Scientist: The target is the Glr4050 protein from Cyanophyceae: MRFDPSVGSEIQKTRPALIVSATPFNGRTKLTMLPLTSREPNNPKMLSVLVAVEPSLQNGLKQKSYVIGIDPATFDKQRLVQYLGQLEADPLRRVQRILQLYLGLGP

The starting binder is a nanobody: QVQLVESGGGLVQAGGSLRLSCAASGIPSSNLRGGWYRQAPGKERELVAGINGFGSSTYYADSVKGRFTISRDNAKNTVYLQMNSLKPEDTAVYYCAAVIPTRSGKNYWGQGTQVTVSS

The predicted pose of the binder on its target:
């Protein structure tokens, strides 16, 4: 199954989002995304469900960010107004594992 | 094939300046992001500065904002990093990098150039 780990900015440009829905389903008007935050959490429970991502040429992030692995949401793709880049494979695998566990899906 | 060649590194006293150059050959398109990473001994490689293919958008790490300036000369396929007000903490191997920002895009790296800032 192919994935498009694109990072984009939402229409408000307040924080990035990571596309986590599989490529075959992304031809619809809607995408499933995870939010990113630049705020380092001080809540220990949140630390276990975040994936830290450093800025890179590949991902296009402007600052250290954290993918929130337990907040999937499905929105109209028009909410993404800017393509930022692609999340690297290692952090993507960590994100996908957190989401898999959150949704109660087995290996 | 794409080759990236860095130049301009060396030894400089704190407060001094250096200008790094990254000449690229074999570029398949002008839609490459270019930039500079650095790696100090015992540290992870970090993105220092980046510039998109059109030169209209730049990135700087917080530790270098206001001191470093990235630019590009597309006629020469060259990306520059002007480093002013250098500090001992800037001592590292600096790597030029280029990325095609697509799902199947490739990452290209230079061999690295040493920058040493003495106090």
């Amino acid at each position: 199954m192919r994935f498009d780990p694109s990072v984009g900015s939402e229409i408000q440009k307040t924080r990035p989002a990571l596309i986590v829905s599989a490529t075959p389903f992304n031809g619809r008007t809607k995408l499933t995304m995870l939010p990113l935050t630049s705020r380092e959490p001080n809540n220990p429970k949140m630390l276990s469900v975040l994936v830290a991502v450093e800025p890179s040429l590949q991902n296009g992030l402007k600052q250290k960010s954290y993918v929130i692995g337990i907040d999937p949401a499905t929105f109209d793709k028009q909410r993404l107004v800017q393509y930022l880049g692609q999340l690297e494979a290692d952090p993507l695998r960590r994100v996908q594992r957190i989401l898999q566990l959150y949704l109660g899906l087995g290996p | 094939q794409v080759q990236l060649v860095e130049s301009g590194g060396g030894l400089v006293q704190a407060g001094g300046s250096l200008r790094l150059s990254c000449a690229a050959s074999g570029i398949p398109s002008s839609n490459l992001r270019g930039g500079w990473y650095r790696q100090a001994p015992g540290k992870e490689r970090e993105l220092v500065a980046g510039i998109n293919g059109f030169g209209s958008s730049t990135y700087y790490a917080d530790s270098v904002k206001g001191r470093f300036t990235i630019s590009r000369d597309n006629a020469k396929n060259t990306v520059y990093l002007q480093m002013n007000s250098l500090k001992p903490e800037d001592t590292a191997v600096y790597y030029c990098a280029a990325v095609i920002p697509t799902r199947s895009g490739k990452n290209y790296w230079g061999q690295g150039t040493q920058v040493t800032v003495s106090s």

Where do they meet?

Colleague: Mainly at the target's loop from Pro55 to Lys62 and its strand from Tyr83 to Gln86. Numbering runs sequentially along each chain, not by an antibody scheme. Every structure and outcome here is a model's prediction, plausible but untested by experiment.

Scientist: The first step makes two substitutions in the binder's CDR3 loop, Ala97 to Thr and Asn107 to Val. Ala97 grazes the target's Leu57, and Asn107 hydrogen-bonds to its Gln58. What happens?

Colleague: Predicted affinity decreases, and no reliable pose emerges. Valine cannot make that side-chain bond and threonine may crowd Leu57, but their effects can't be separated.

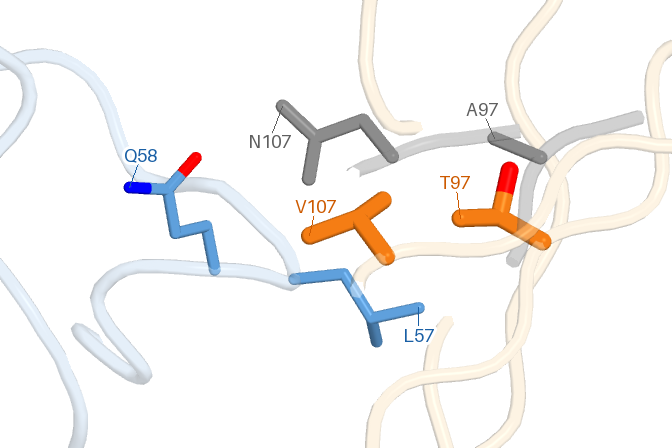
Asn107 to Val and Ala97 to Thr by the target's Leu57 and Gln58, with old side chains gray, new ones orange and target residues blue. Throughout, dashed lines are the polar contacts of just the one model drawn; some don't hold up in repeat predictions, and the text doesn't count them.

Scientist: What about Asn107 to Ser alone, changing that same partner of Gln58?

Colleague: Predicted affinity holds steady. The shorter serine scarcely reaches the target's Gln58, so the bond seems dispensable. The starting design remains the baseline.

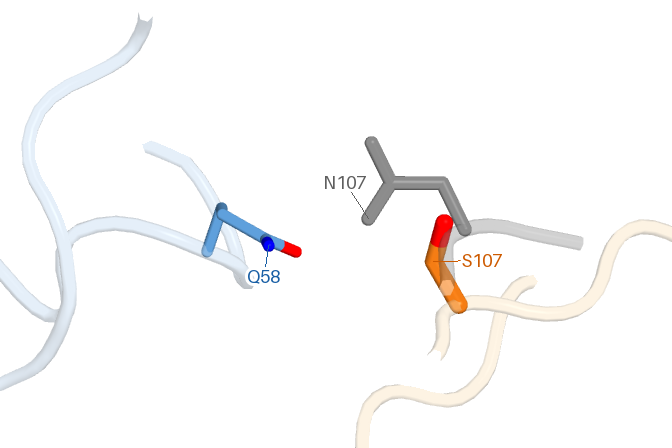
Asn107 to Ser beside the target's Gln58.

Scientist: Next are Arg33 to Ile in CDR1 and Arg103 to Val in CDR3. Arg33 hydrogen-bonds to the target's backbone at Leu57 and Leu84, while Arg103 rests against its Asp4 and Gln86.

Colleague: Predicted affinity decreases sharply, leaving no dependable pose. Isoleucine cannot bridge the target's loop and strand with hydrogen bonds as Arg33 does. That is a likely cause, though Val103 may contribute.

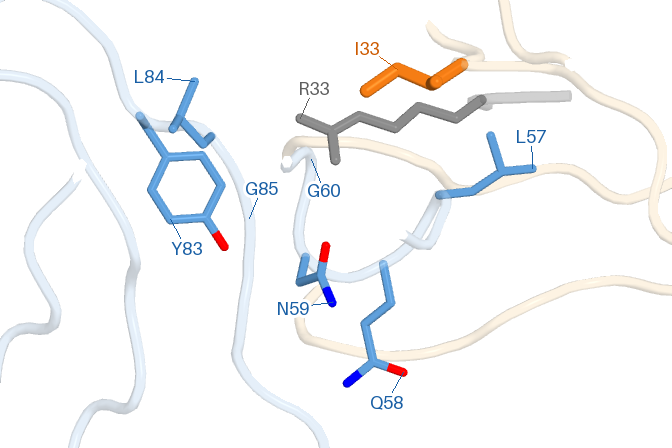
Arg33 to Ile, with the target's Leu57 to Gly60 and Tyr83 to Gly85.

Scientist: And Gly35 to Asp in CDR1, with Thr58 to Val in CDR2? Gly35 just brushes the target's Leu57, and Thr58 makes a backbone hydrogen bond with its Lys62.

Colleague: There is another large decrease in predicted affinity, and the pose is uncertain. Valine keeps the backbone groups, so I suspect the aspartate, which brings bulk and charge close to a leucine.

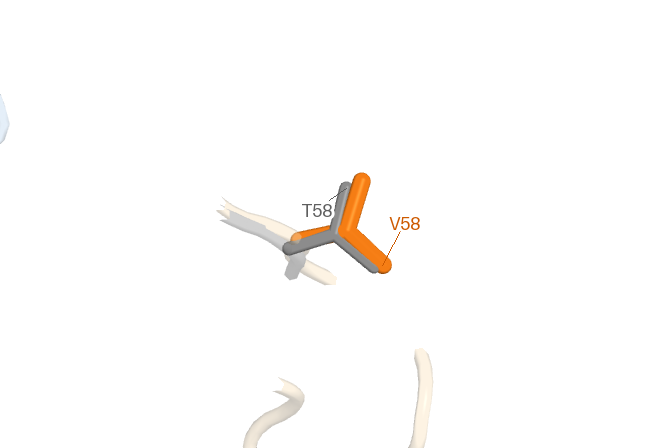
Thr58 to Val, with no target residue near enough to draw.

Scientist: Val99 in CDR3 packs against the target's Leu57. How does Val99 to Ile fare?

Colleague: Predicted affinity decreases. Isoleucine touches both Leu57 and Gln58, but the binder loses its hydrogen bonds from Thr58 to Lys62 and Asn107 to Gln58, plus Arg103's contact with Asp4. The extra carbon may shift a snug fit.

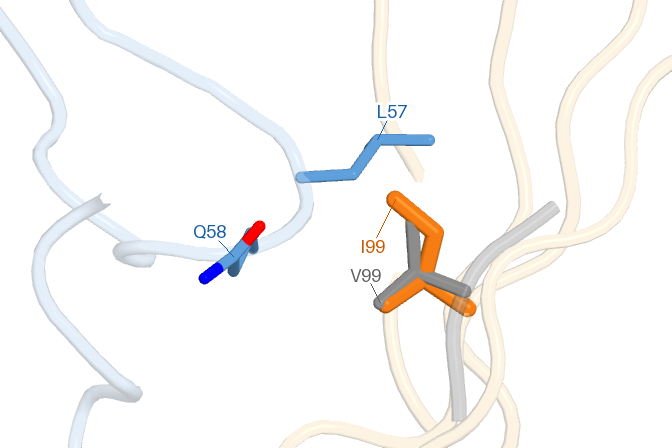
Val99 to Ile against the target's Leu57 and Gln58.

Scientist: Suppose we combine Thr58 to Trp, at the backbone contact with the target's Lys62, and Ala97 to Leu, at the edge of its Leu57?

Colleague: The pair decreases predicted affinity and yields no trustworthy pose. Both side chains grow considerably, so either could cause crowding.

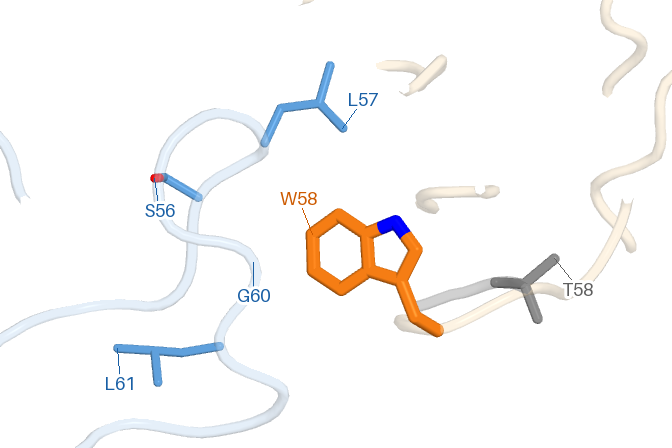
Thr58 to Trp near the target's Ser56, Leu57, Gly60 and Leu61.

Scientist: Now Gly35 to Glu by itself, where glycine lightly touches the target's Leu57.

Colleague: Predicted affinity decreases steeply, with no convincing pose. This one substitution suffices, which suggests that Leu57 needs the space glycine leaves, or tolerates a nearby charge poorly.

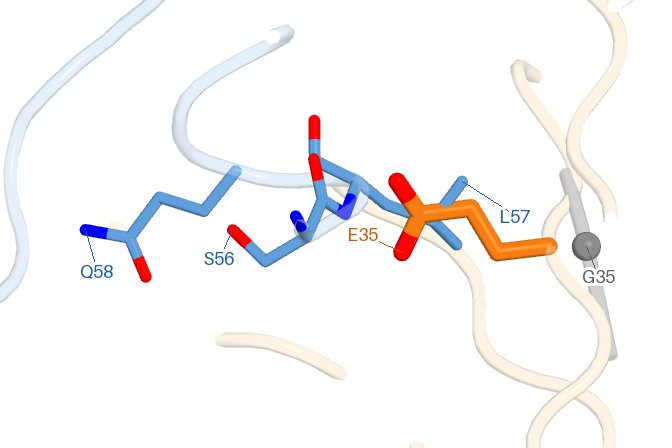
Gly35 to Glu by the target's Ser56, Leu57 and Gln58.

Scientist: What of Ser57 to Lys in CDR2, with Arg103 to Lys? The binder's Ser57 hydrogen-bonds to the target's Lys62, and Arg103 lies against Asp4 and Gln86.

Colleague: Predicted affinity is about the same. Lys57 merely skims the target's Gln82, Lys103 finds no lasting partner, and Asn107 loses its bond to Gln58. Those contacts appear to matter little. The baseline is still the starting design.

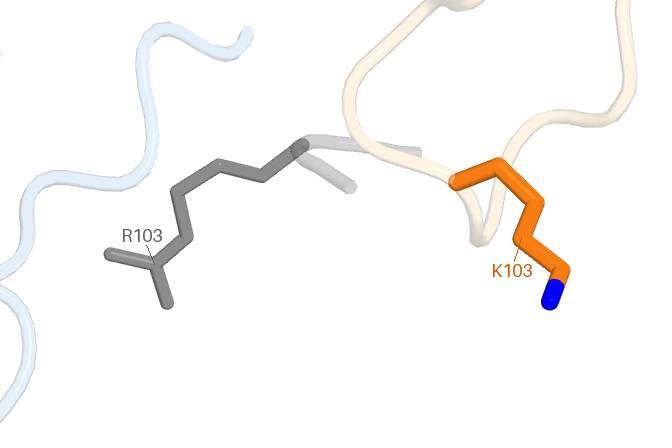
Arg103 to Lys, with no target residue in drawing range.

Scientist: The next step is Thr102 to Arg in CDR3. Threonine makes only faint contact with the target's Tyr83 and Gln86.

Colleague: Predicted affinity increases, and this becomes the baseline. Arg102 packs against Tyr83 and makes a backbone hydrogen bond with it, although Arg103 leaves Asp4 and Asn107 loses its bond to Gln58. Arginine's long side chain can lie along an aromatic ring, which may help settle CDR3 on the strand.

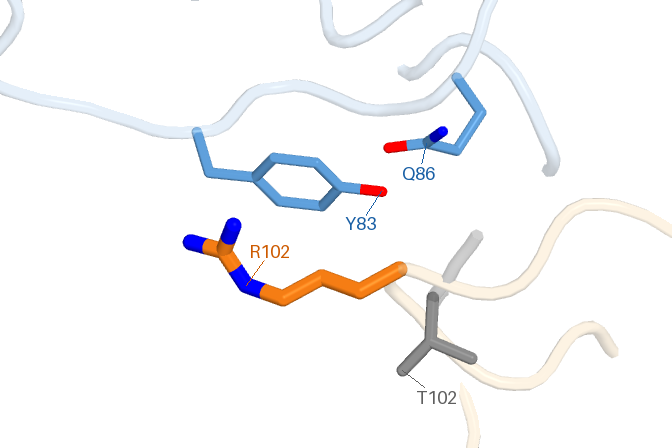
Thr102 to Arg beside the target's Tyr83 and Gln86.

Scientist: Then come Pro101 to Leu and Gly105 to Ala, also in CDR3. In this baseline, Pro101 grazes the target's Tyr83 and Gly105 its Gln58.

Colleague: Together they increase predicted affinity, so both join the baseline. Leu101 packs against Gln86, while Ala105 packs against Gln58 and makes a backbone hydrogen bond with Gln86. Arg102 leaves Tyr83 for a backbone bond with Gln86. Arg33 gains a bond to Gln58's backbone but stops packing on Leu57, and Arg103 nears the target's similarly charged Arg2. CDR3 seems to reseat itself, though neither substitution can take sole credit.

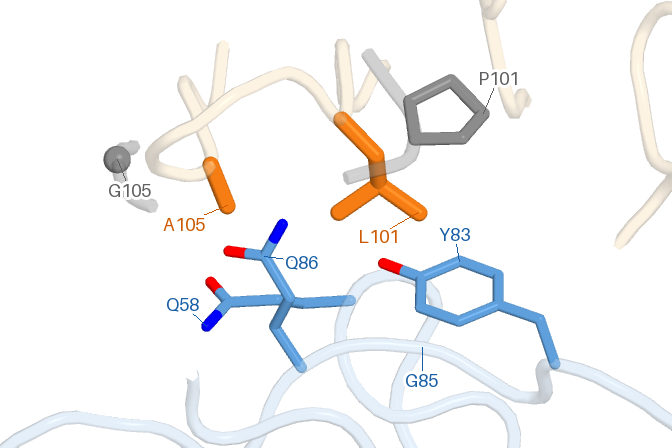
Pro101 to Leu and Gly105 to Ala, with the target's Gln58, Tyr83, Gly85 and Gln86.

Scientist: How about Leu32 to Pro in CDR1 and Ile100 to Val in CDR3? Neither original residue consistently touches the target.

Colleague: Predicted affinity is essentially unchanged. The replacements make no steady contact either, which probably explains the tolerance. They aren't carried forward.

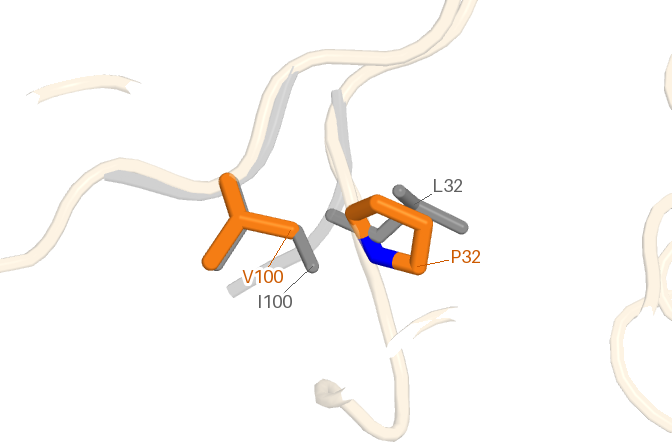
Leu32 to Pro and Ile100 to Val, with no target residue close enough to show.

Scientist: Take Gly50 to Asn in CDR2, with Arg102 to Thr. Gly50 brushes the target's Leu57, and Arg102 has its backbone bond with Gln86.

Colleague: The decrease in predicted affinity is large. Thr102 keeps that bond and Asn50 packs against Leu57, so the contacts alone don't explain it. A polar amide may intrude on the leucine's space, and undoing the earlier arginine substitution may also cost something.

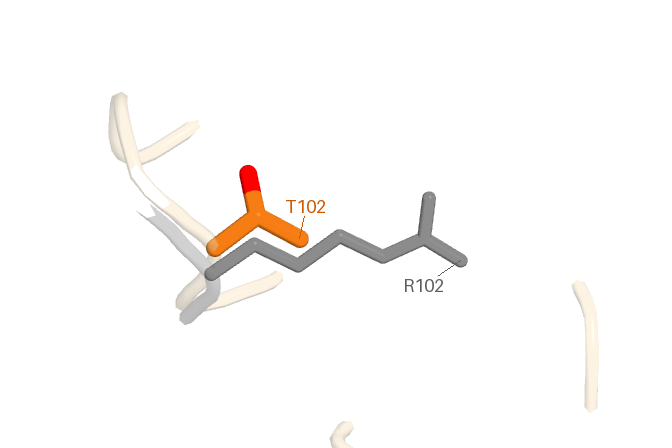
Arg102 to Thr, with no target residue nearby to draw.

Scientist: And Gly35 to Ile with Leu101 to Ile? Gly35 borders the target's Leu57, and Leu101 packs against its Gln86.

Colleague: Predicted affinity decreases greatly, and no credible pose remains. Ile101 may contribute, but acidic and hydrophobic replacements for Gly35 have now both appeared in much poorer designs. Lack of room would fit them all.

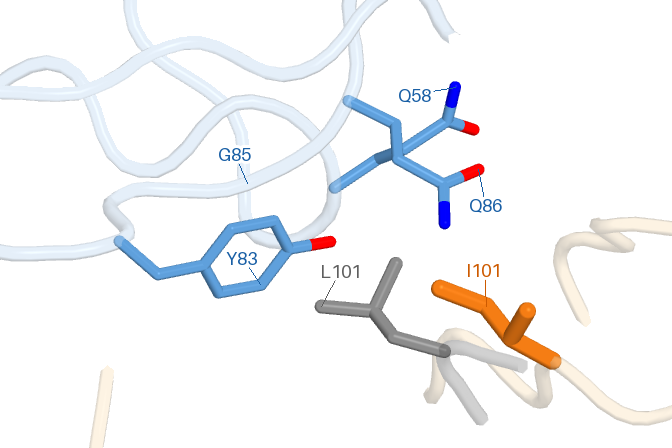
Leu101 to Ile by the target's Gln58, Tyr83, Gly85 and Gln86.

Scientist: What follows from Arg102 to Pro and Arg103 to Lys? Arg102 has the backbone bond with the target's Gln86, and Arg103 sits near its Arg2.

Colleague: A decrease in predicted affinity. Pro102 hardly touches Tyr83 or Gln86, and Lys103 has no steady contact. Bonds from Arg33 and Asn107 to Gln58, and from Ala105 to Gln86, also disappear. Proline lacks a backbone NH and restricts the loop's shape, making it the likelier cause, especially as Lys103 was tolerated in an earlier pair.

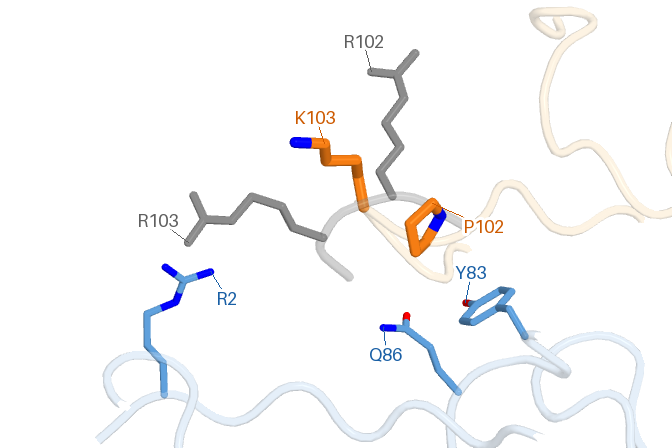
Arg102 to Pro and Arg103 to Lys, with the target's Arg2, Tyr83 and Gln86.

Scientist: Consider Leu101 to Tyr alone, replacing the leucine against the target's Gln86.

Colleague: Predicted affinity decreases. Tyrosine hydrogen-bonds to the target's backbone at Leu57 and Gln58 and packs against Gln58, Tyr83, Gly85 and Gln86. Arg33 regains its packing on Leu57 but loses its bond to Gln58, and Arg102 loses its bond with Gln86. The large ring may gain its contacts by displacing more useful ones.

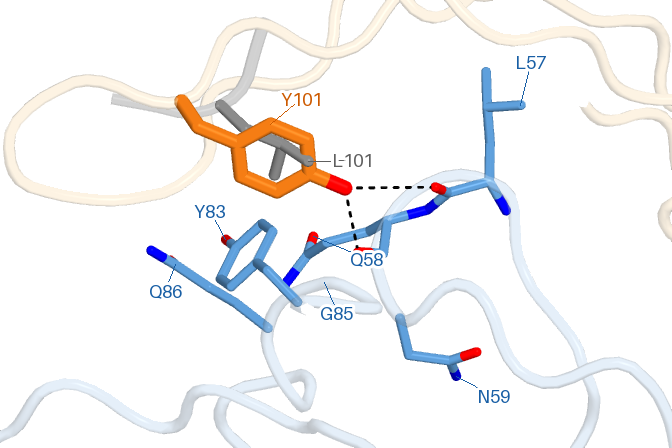
Tyr in place of Leu101, among the target's Leu57, Gln58, Asn59, Tyr83, Gly85 and Gln86.

Scientist: Phe54 in CDR2 has no stable contact with the target. What does Phe54 to Lys do?

Colleague: It leaves predicted affinity about level. Lysine finds no partner either, so this position probably lies outside the interface.

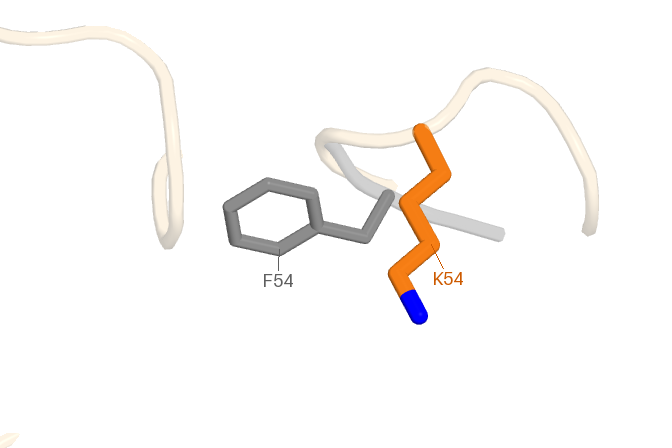
Phe54 to Lys, with no target residue within drawing distance.

Scientist: And Ser104 to Arg in CDR3, where serine just skims the target's Gln86?

Colleague: Predicted affinity shows no real change. Arginine also only skims Gln86, perhaps reaching mostly into solvent. The baseline keeps Phe54 and Ser104.

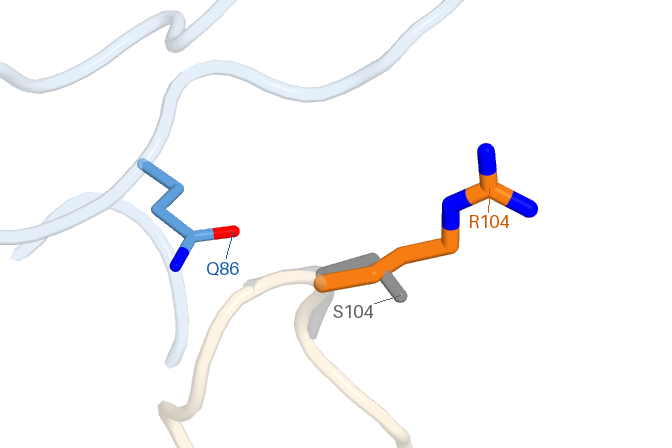
Ser104 to Arg near the target's Gln86.

Scientist: What about Gly34 to Glu in CDR1, with Thr58 to Ile? Gly34 lightly touches the target's Leu57, and Thr58 has the backbone bond with its Lys62.

Colleague: Predicted affinity increases, and both enter the baseline. Glu34 still only grazes Leu57, Ile58 keeps the backbone bond, and Arg33 packs against Leu57 again. The pair may adjust how Arg33 sits, but the contacts don't establish the reason or which substitution matters.

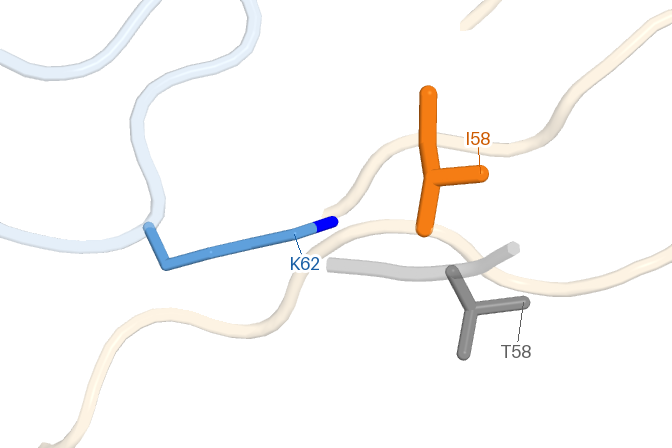
Thr58 to Ile beside the target's Lys62.

Scientist: Which design comes out best overall?

Colleague: This one, carrying Gly34 to Glu, Thr58 to Ile, Pro101 to Leu, Thr102 to Arg and Gly105 to Ala. Its predicted affinity is far above the starting design's, and its interface is modelled with confidence: QVQLVESGGGLVQAGGSLRLSCAASGIPSSNLREGWYRQAPGKERELVAGINGFGSSIYYADSVKGRFTISRDNAKNTVYLQMNSLKPEDTAVYYCAAVILRRSAKNYWGQGTQVTVSS

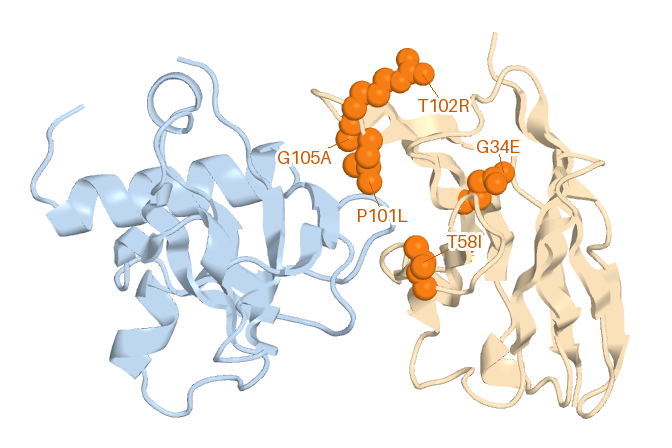
The whole final complex, with the target pale blue, the binder pale orange and side chains that differ from the start as orange spheres.

Scientist: So what does this target want from a binder?

Colleague: The predictions favor a close fit around the target's Leu57. The binder's Tyr37, Leu47 and Val99 supply aromatic and aliphatic packing, with Tyr37 also hydrogen-bonding to that leucine's backbone. Arg33 offers a long hydrogen-bond donor that reaches the backbone of Leu57, Gln58 and Leu84. Alongside, the binder's Tyr59 packs against Pro55 and Lys62, and Ile58 holds Lys62 through a backbone bond. Of these, only Val99 and position 58 have been compared with alternatives in a settled pose.

In CDR3, they favor a medium aliphatic side chain at 101, arginine at 102 and a small alanine at 105, fitted against the target's Gln58 and Gln86. The binder's positions 32, 54, 100, 103, 104 and 107 look more tolerant.

They argue against filling the space at Gly35, enlarging Val99 or putting tyrosine at 101. Paired substitutions also suggest caution over replacing Arg33, enlarging Gly50 or Ala97, or placing proline at 102. Added contacts seem to help most when the packing and backbone bonds around the target's Leu57, Gln58 and Gln86 stay in place.